Biochemist: The target is signal peptidase I from Desulfovibrionaceae.

Target sequence: MPRGVYRLIPGLLERDDLVSFCLEEGDFANLALDRGYLRPGSCPNGLEPLLKRVAGIPGDRLEISQGGIAINGRLWPQSRAVYRDGHDRPMPDAKSLKSRTIPDGLVLVLSDRHPGGFDGRYFGLVPIATLQKVEPVFLLDPKGE

Starting binder: SDEPFAYLARFFPTKQGLLRFLDFILAEQQADPDDPAIRRVLRALLRYLARFDPDLAERLSEAVDEGRIRPAAQPTEDDKDVRGFDPEEFLKLV

Co-folded model of the target and the binder:
């Protein structure tokens, strides 16, 4: 997600929406804390919320390949899972994420066209009930500011 | 008195620099929402932002007041170290 400040907004969740959510307590939240992917924050897991884009909603067909993730036959840009993070540490294998139709109550969230994000490529599908829609208030350029 | 704005203008002469610091301060507020010093600094920065972009200052202030802010900042050394800006000195002005 681009650096900046976002705000919560009301409305029904749709594909391509920006969302905020807390990871469930468990191995992925512990990994995010241990590796510094997330700062301490207000989530029940003690971390800050994630900000991601909804790539897949219930009923969408996922196809997982070496080239990345296709949703309903369309490749999500830069969705290839990387083997190691920016500090050469192995990325987890999202064993629950495989070629399938997305079940009711779950969504796939991905980084906004960014190859290095910690997202559903690694932690799999997330409950739709945990998602809150957001919109940017202002954005920062990650470089060239 | 425009004394707080004169101080801020020394360190934040552009909207881009101000927004970068606002991103940091909003993240600090999320971590410690009851800190009165952070709230006073934030309030002054939002008033100063209105000189650059009054519509943005209003929208951001409303979202802050309603508790609906989600900063997407990743920590960087530049976000927390504004050269020469002294928050304790600034707090004496506001």

Structural biologist: All structures and outcomes here are computational predictions, untested by experiment.

Biochemist: What does Leu19Tyr + Ala72Ile do to the binder?

Structural biologist: It ranks far lower, so the starting design remains the current lead. Binder Leu19 normally rests against target Phe138, while Ala72 touches Tyr6 and hydrogen-bonds to Gly4, backbone to backbone. The variant has no reliable placement. Either larger side chain might disturb the fit.

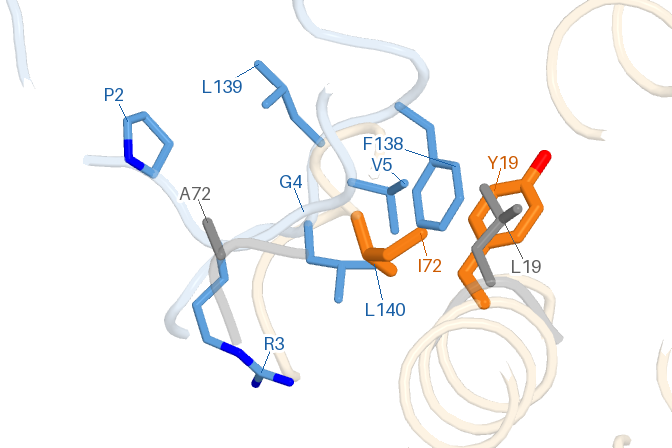
Leu19Tyr + Ala72Ile overlaid on the earlier pose near target Gly4 and Phe138, with old side chains gray, new ones orange and target residues blue. Only one of the repeated predictions is pictured each time, with dashes for its possible hydrogen bonds; only those that persist from model to model count as bonds in the text.

Biochemist: And Asp23Thr + Ala73Pro?

Structural biologist: The modelled interaction gets stronger, making this the current lead. In binder helix 2, Thr23 gives up aspartate's salt bridge to target Arg3, keeps Val5 and Leu140, and adds Gly4. A small, uncharged residue may suit that greasy patch, while Pro73, only grazing the target, may stiffen its loop. Their contributions can't be separated. Binder Glu28 also gains a salt bridge to target Arg39.

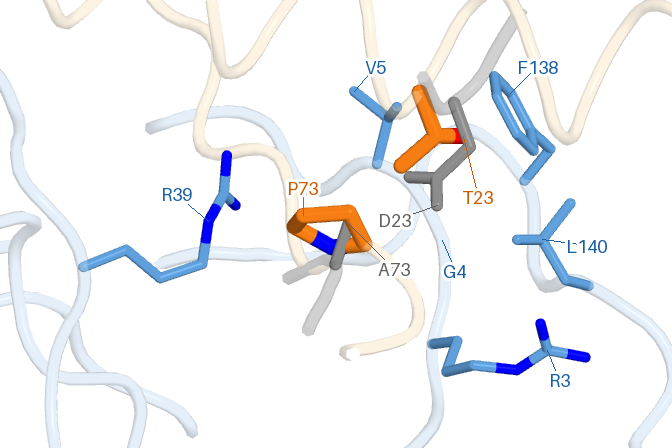
Asp23Thr + Ala73Pro beside target Arg3, Gly4, Val5, Arg39 and Leu140.

Biochemist: How does Glu28Lys + Leu56Pro fare?

Structural biologist: It ranks much lower and is dropped. Its position on the target is uncertain, but Lys28 would replace attraction to target Arg39 with repulsion, and proline could distort binder helix 4, where Leu56 meets target Phe138.

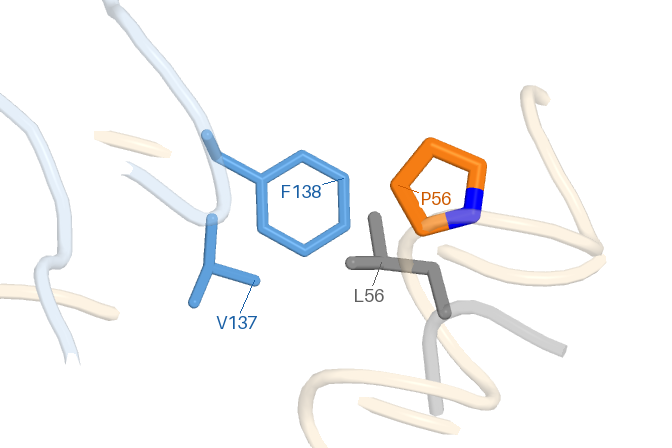
Leu56Pro near target Val137 and Phe138.

Biochemist: What about Leu19Val + Leu60Lys?

Structural biologist: The predicted interaction is far weaker, so the lead stands. Both binder leucines contact target Phe138, and Leu60 also meets Val137. No dependable pose emerges; plausibly valine is too short, or lysine's charge is unwelcome on that hydrophobic surface.

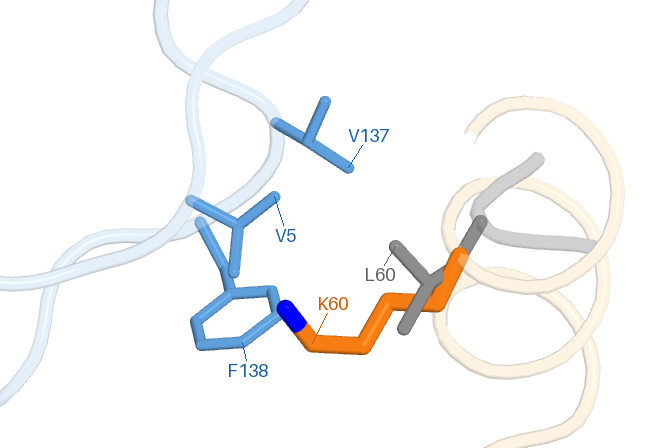
Leu60Lys superimposed on the earlier pose near target Val5, Val137 and Phe138.

Biochemist: And Leu26Glu + Arg70Gln?

Structural biologist: This pair falls far down the ranking and is discarded. In the lead, binder Leu26 covers target Val5. Arg70, on the binder's strand, pairs with the backbone of target Tyr6, lies against Tyr6, Leu8, Pro49 and Leu51, and hydrogen-bonds to Ser20 and Gln132. The variant can't be placed reliably. A charge against Val5 could be costly, though this pair alone can't assign blame.

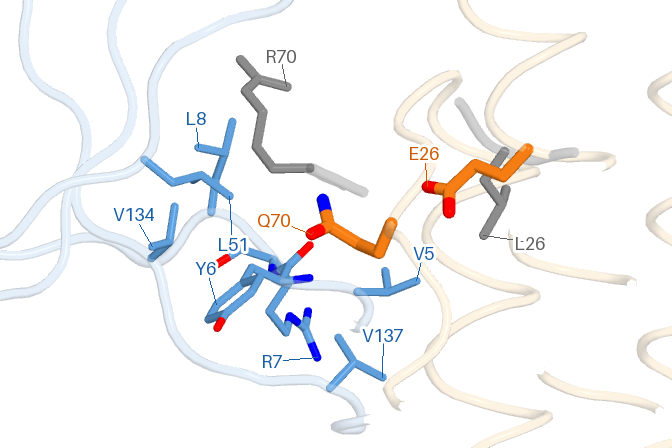
Leu26Glu + Arg70Gln overlaid on the earlier pose near target Val5, Tyr6, Leu8 and Leu51.

Biochemist: What happens with Arg70Lys + Asp78Ser?

Structural biologist: The modelled interaction weakens, and we keep the lead. Lys70 retains target Tyr6 and Leu8 but loses Ser20, Gln132, Pro49 and Leu51, suggesting that positive charge alone can't reproduce arginine's fit. Binder residue 78 has no lasting contact either way.

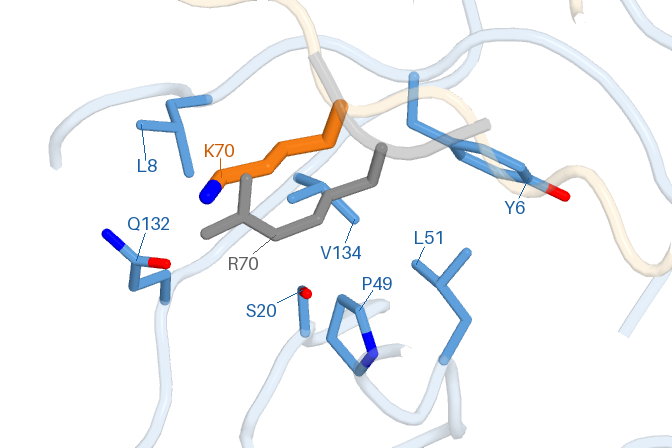
Arg70Lys among target Tyr6, Leu8, Ser20, Pro49, Leu51 and Gln132.

Biochemist: And Arg20Glu + Arg70Trp?

Structural biologist: That ranks far below the lead and isn't kept. Binder Glu20 turns a like-charge approach to target Arg3 into a salt bridge, which looks helpful. Trp70, however, keeps the backbone pairing, Pro49 and Leu51 while losing the Ser20 and Gln132 hydrogen bonds and the packing against Tyr6 and Leu8. Its rigid ring may fit poorly here.

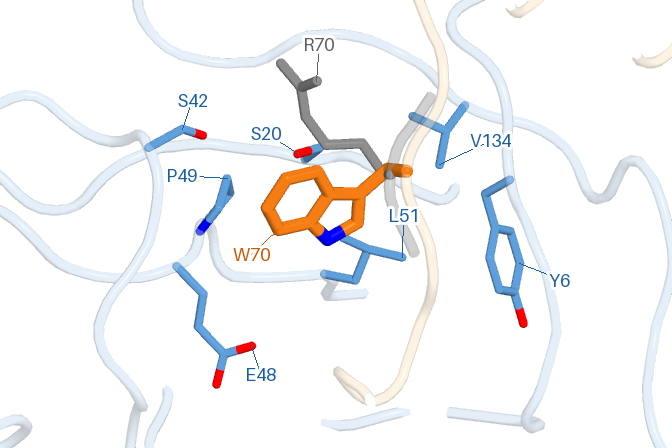
Arg70Trp near target Tyr6, Ser20, Pro49 and Leu51.

Biochemist: How about Gln30Arg + Leu60Gln?

Structural biologist: Predicted binding weakens sharply, leaving the lead in place. There is no trustworthy pose to inspect. Binder Gln30 only brushes target Gly41 and Ser42, so I suspect the polar Gln60, replacing a leucine against Val137 and Phe138.

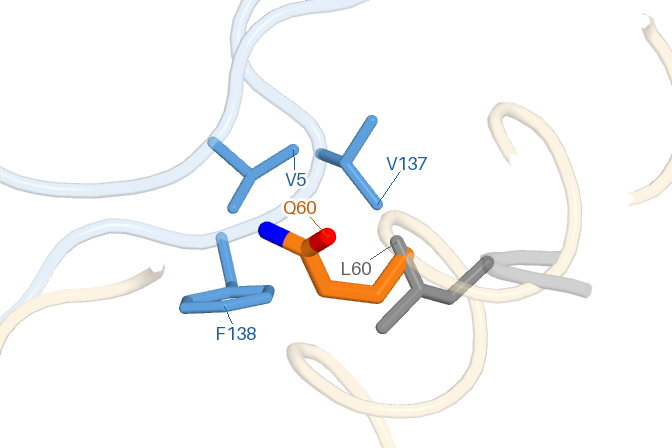
Leu60Gln placed on the earlier pose near target Val137 and Phe138.

Biochemist: What comes of Ala31Gly + Leu60Phe?

Structural biologist: It ranks lower and is set aside. Gly31 loses a faint contact with target Pro40 and Gly41. Phe60 keeps Val137 and Phe138 and even reaches Val5, so the contacts offer no clear explanation.

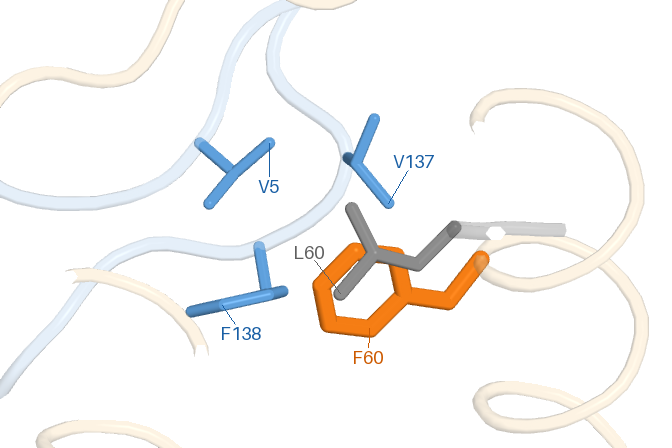
Leu60Phe beside target Val5, Val137 and Phe138.

Biochemist: And Leu60Tyr + Pro71Thr?

Structural biologist: The ranking drops steeply, so neither is retained. No convincing complex is predicted. Tyrosine would bring bulk and a hydroxyl to target Val137 and Phe138. Binder Pro71 only skims Gly4 and Val5, but may help shape the binder's strand.

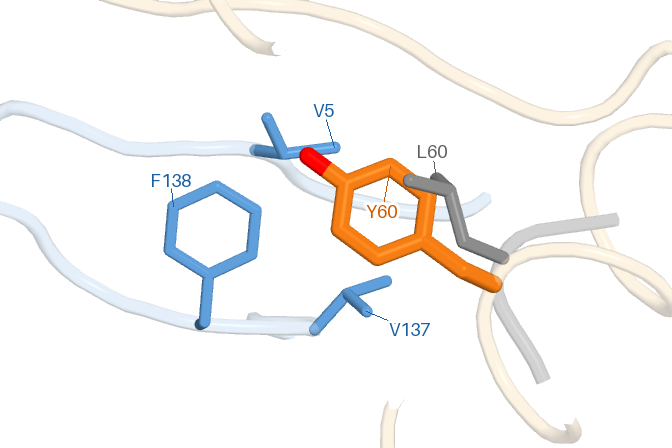
Leu60Tyr near target Val5, Val137 and Phe138.

Biochemist: What does Leu56Ala + Leu60Gly give?

Structural biologist: A much weaker modelled interaction, and the lead holds. Both helix 4 positions lose target Phe138 and scarcely reach Val137. Binder Leu22 and Leu26 now contact Phe138, apparently without compensating. Glycine may also destabilize the helix.

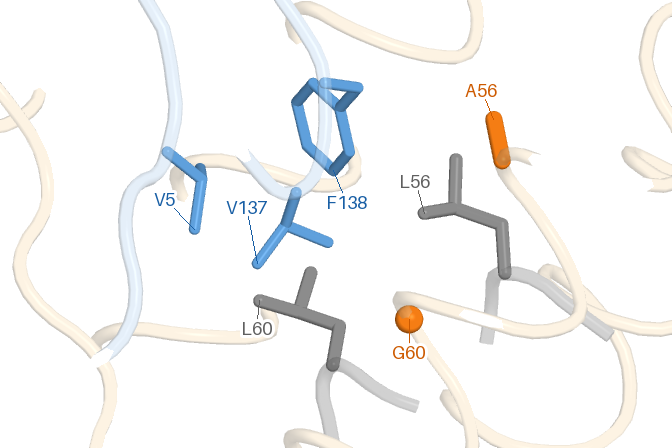
Leu56Ala + Leu60Gly facing target Val137 and Phe138.

Biochemist: And Ala31Gly + Leu56Met?

Structural biologist: The ranking is essentially unchanged, so the lead stays. Met56 meets target Phe138 as leucine does, suggesting that a flexible hydrophobe of similar size is tolerated. Gly31 again loses its faint contact. Its apparent harmlessness here points toward Phe60 as the problem in the earlier pairing.

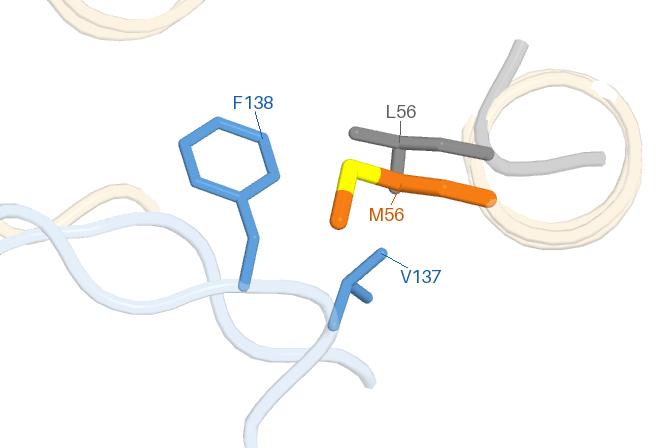
Leu56Met beside target Val137 and Phe138.

Biochemist: Where does Leu56Ile + Leu60Phe land?

Structural biologist: Below the lead, so it isn't adopted. Ile56 preserves the contact with target Phe138, and Phe60 again adds Val5. Both Phe60 variants rank lower, hinting that the ring fits less well than leucine, although binder Arg68 also nears the like-charged target Arg7 here.

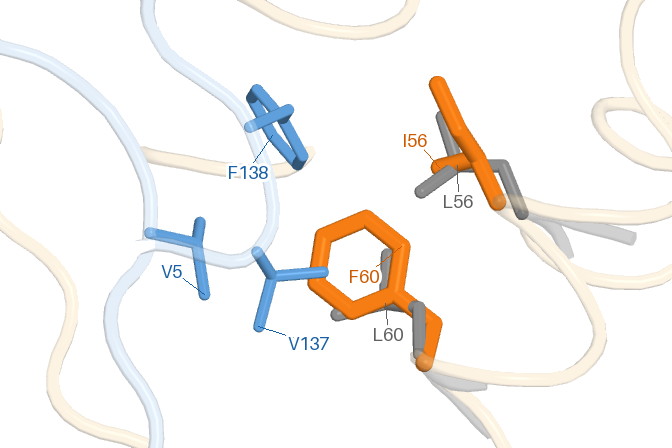
Leu56Ile + Leu60Phe near target Val5, Val137 and Phe138.

Biochemist: What about Ile69Met + Asp78Glu?

Structural biologist: The computed interaction gets weaker, and the lead is retained. Met69 still touches target Val5, and Glu78 gains a salt bridge to Lys143, so the contacts don't account for it. Perhaps branched isoleucine supports the binder's strand better.

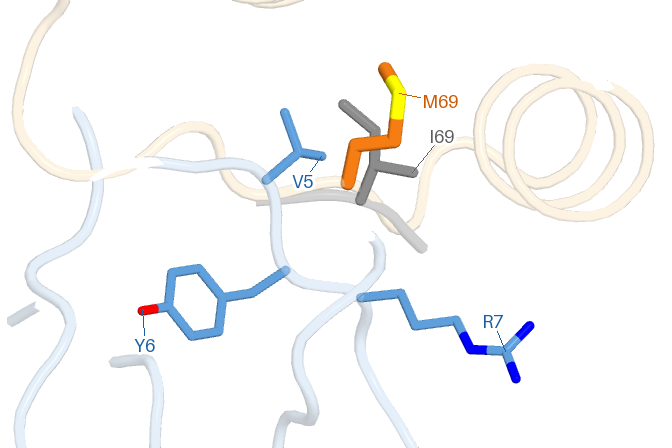
Ile69Met beside target Val5, Tyr6 and Arg7.

Biochemist: And Ala27Gln + Ala31Leu?

Structural biologist: It ranks lower and isn't carried forward. In binder helix 2, Gln27 turns a glancing contact with target Arg39 into a hydrogen bond, but Glu28's salt bridge to that arginine disappears, possibly a poor exchange. Leu31 finds no stable partner, and binder Arg70 loses target Pro49.

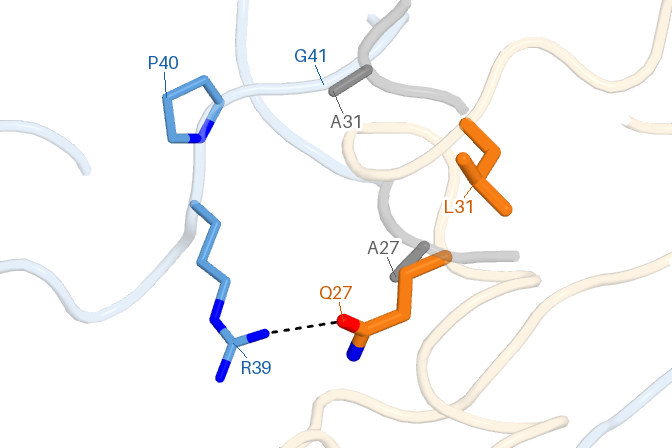
Ala27Gln + Ala31Leu near target Arg39, Pro40 and Gly41.

Biochemist: How does Arg70Gln + Ala72Phe do?

Structural biologist: The modelled interaction strengthens, and this becomes the current lead. Both positions keep their backbone hydrogen bonds. Where alanine rested on target Tyr6, Phe72 also reaches Arg3, Pro49, Leu50 and Leu51. Gln70 keeps Pro49 but surrenders arginine's other side-chain contacts. The ring plausibly takes over that largely hydrophobic surface, with glutamine leaving room, though neither substitution appears alone. Glu28's salt bridge is lost, while binder Gln30 gains a hydrogen bond to target Ser42. Since Gln70 is acceptable here, Leu26Glu looks the likelier culprit in their earlier pairing.

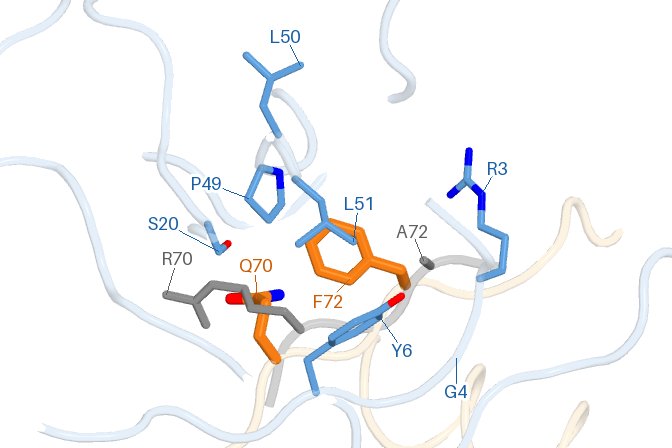
Arg70Gln + Ala72Phe among target Arg3, Gly4, Tyr6, Pro49, Leu50 and Leu51.

Biochemist: Which design is best overall?

Structural biologist: That one, carrying Asp23Thr + Arg70Gln + Ala72Phe + Ala73Pro. It ranks far above the start, and its interface is confidently predicted.

Final binder: SDEPFAYLARFFPTKQGLLRFLTFILAEQQADPDDPAIRRVLRALLRYLARFDPDLAERLSEAVDEGRIQPFPQPTEDDKDVRGFDPEEFLKLV

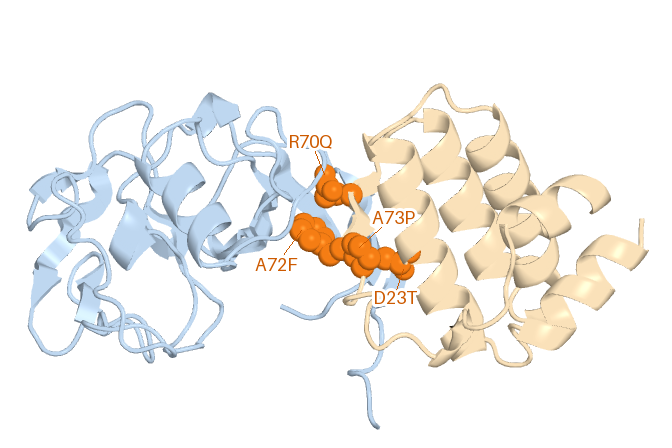
The whole final complex, with the target pale blue, the binder pale orange and side chains that differ from the start as orange spheres.

Biochemist: So what does this target want from a binder?

Structural biologist: The predictions favor backbone pairing from binder residues 68, 70 and 72 to target Leu8, Tyr6 and Gly4. Beside that strand, they favor phenylalanine at 72, against target Tyr6, Pro49, Leu50 and Leu51, together with glutamine at 70. Small, uncharged Thr23, near target Val5 and Leu140, is favored in combination with Pro73.

They also favor medium-sized hydrophobes: binder Leu26 and Ile69 on target Val5, and Leu19, Leu56 and Leu60 around Phe138, with methionine tolerated at 56. Avoid charged, polar, tiny or aromatic replacements at 60, charge at 26, and proline in helix 4, bearing in mind that all this comes from paired substitutions. New salt bridges or hydrogen bonds at the rim don't by themselves promise stronger predicted binding.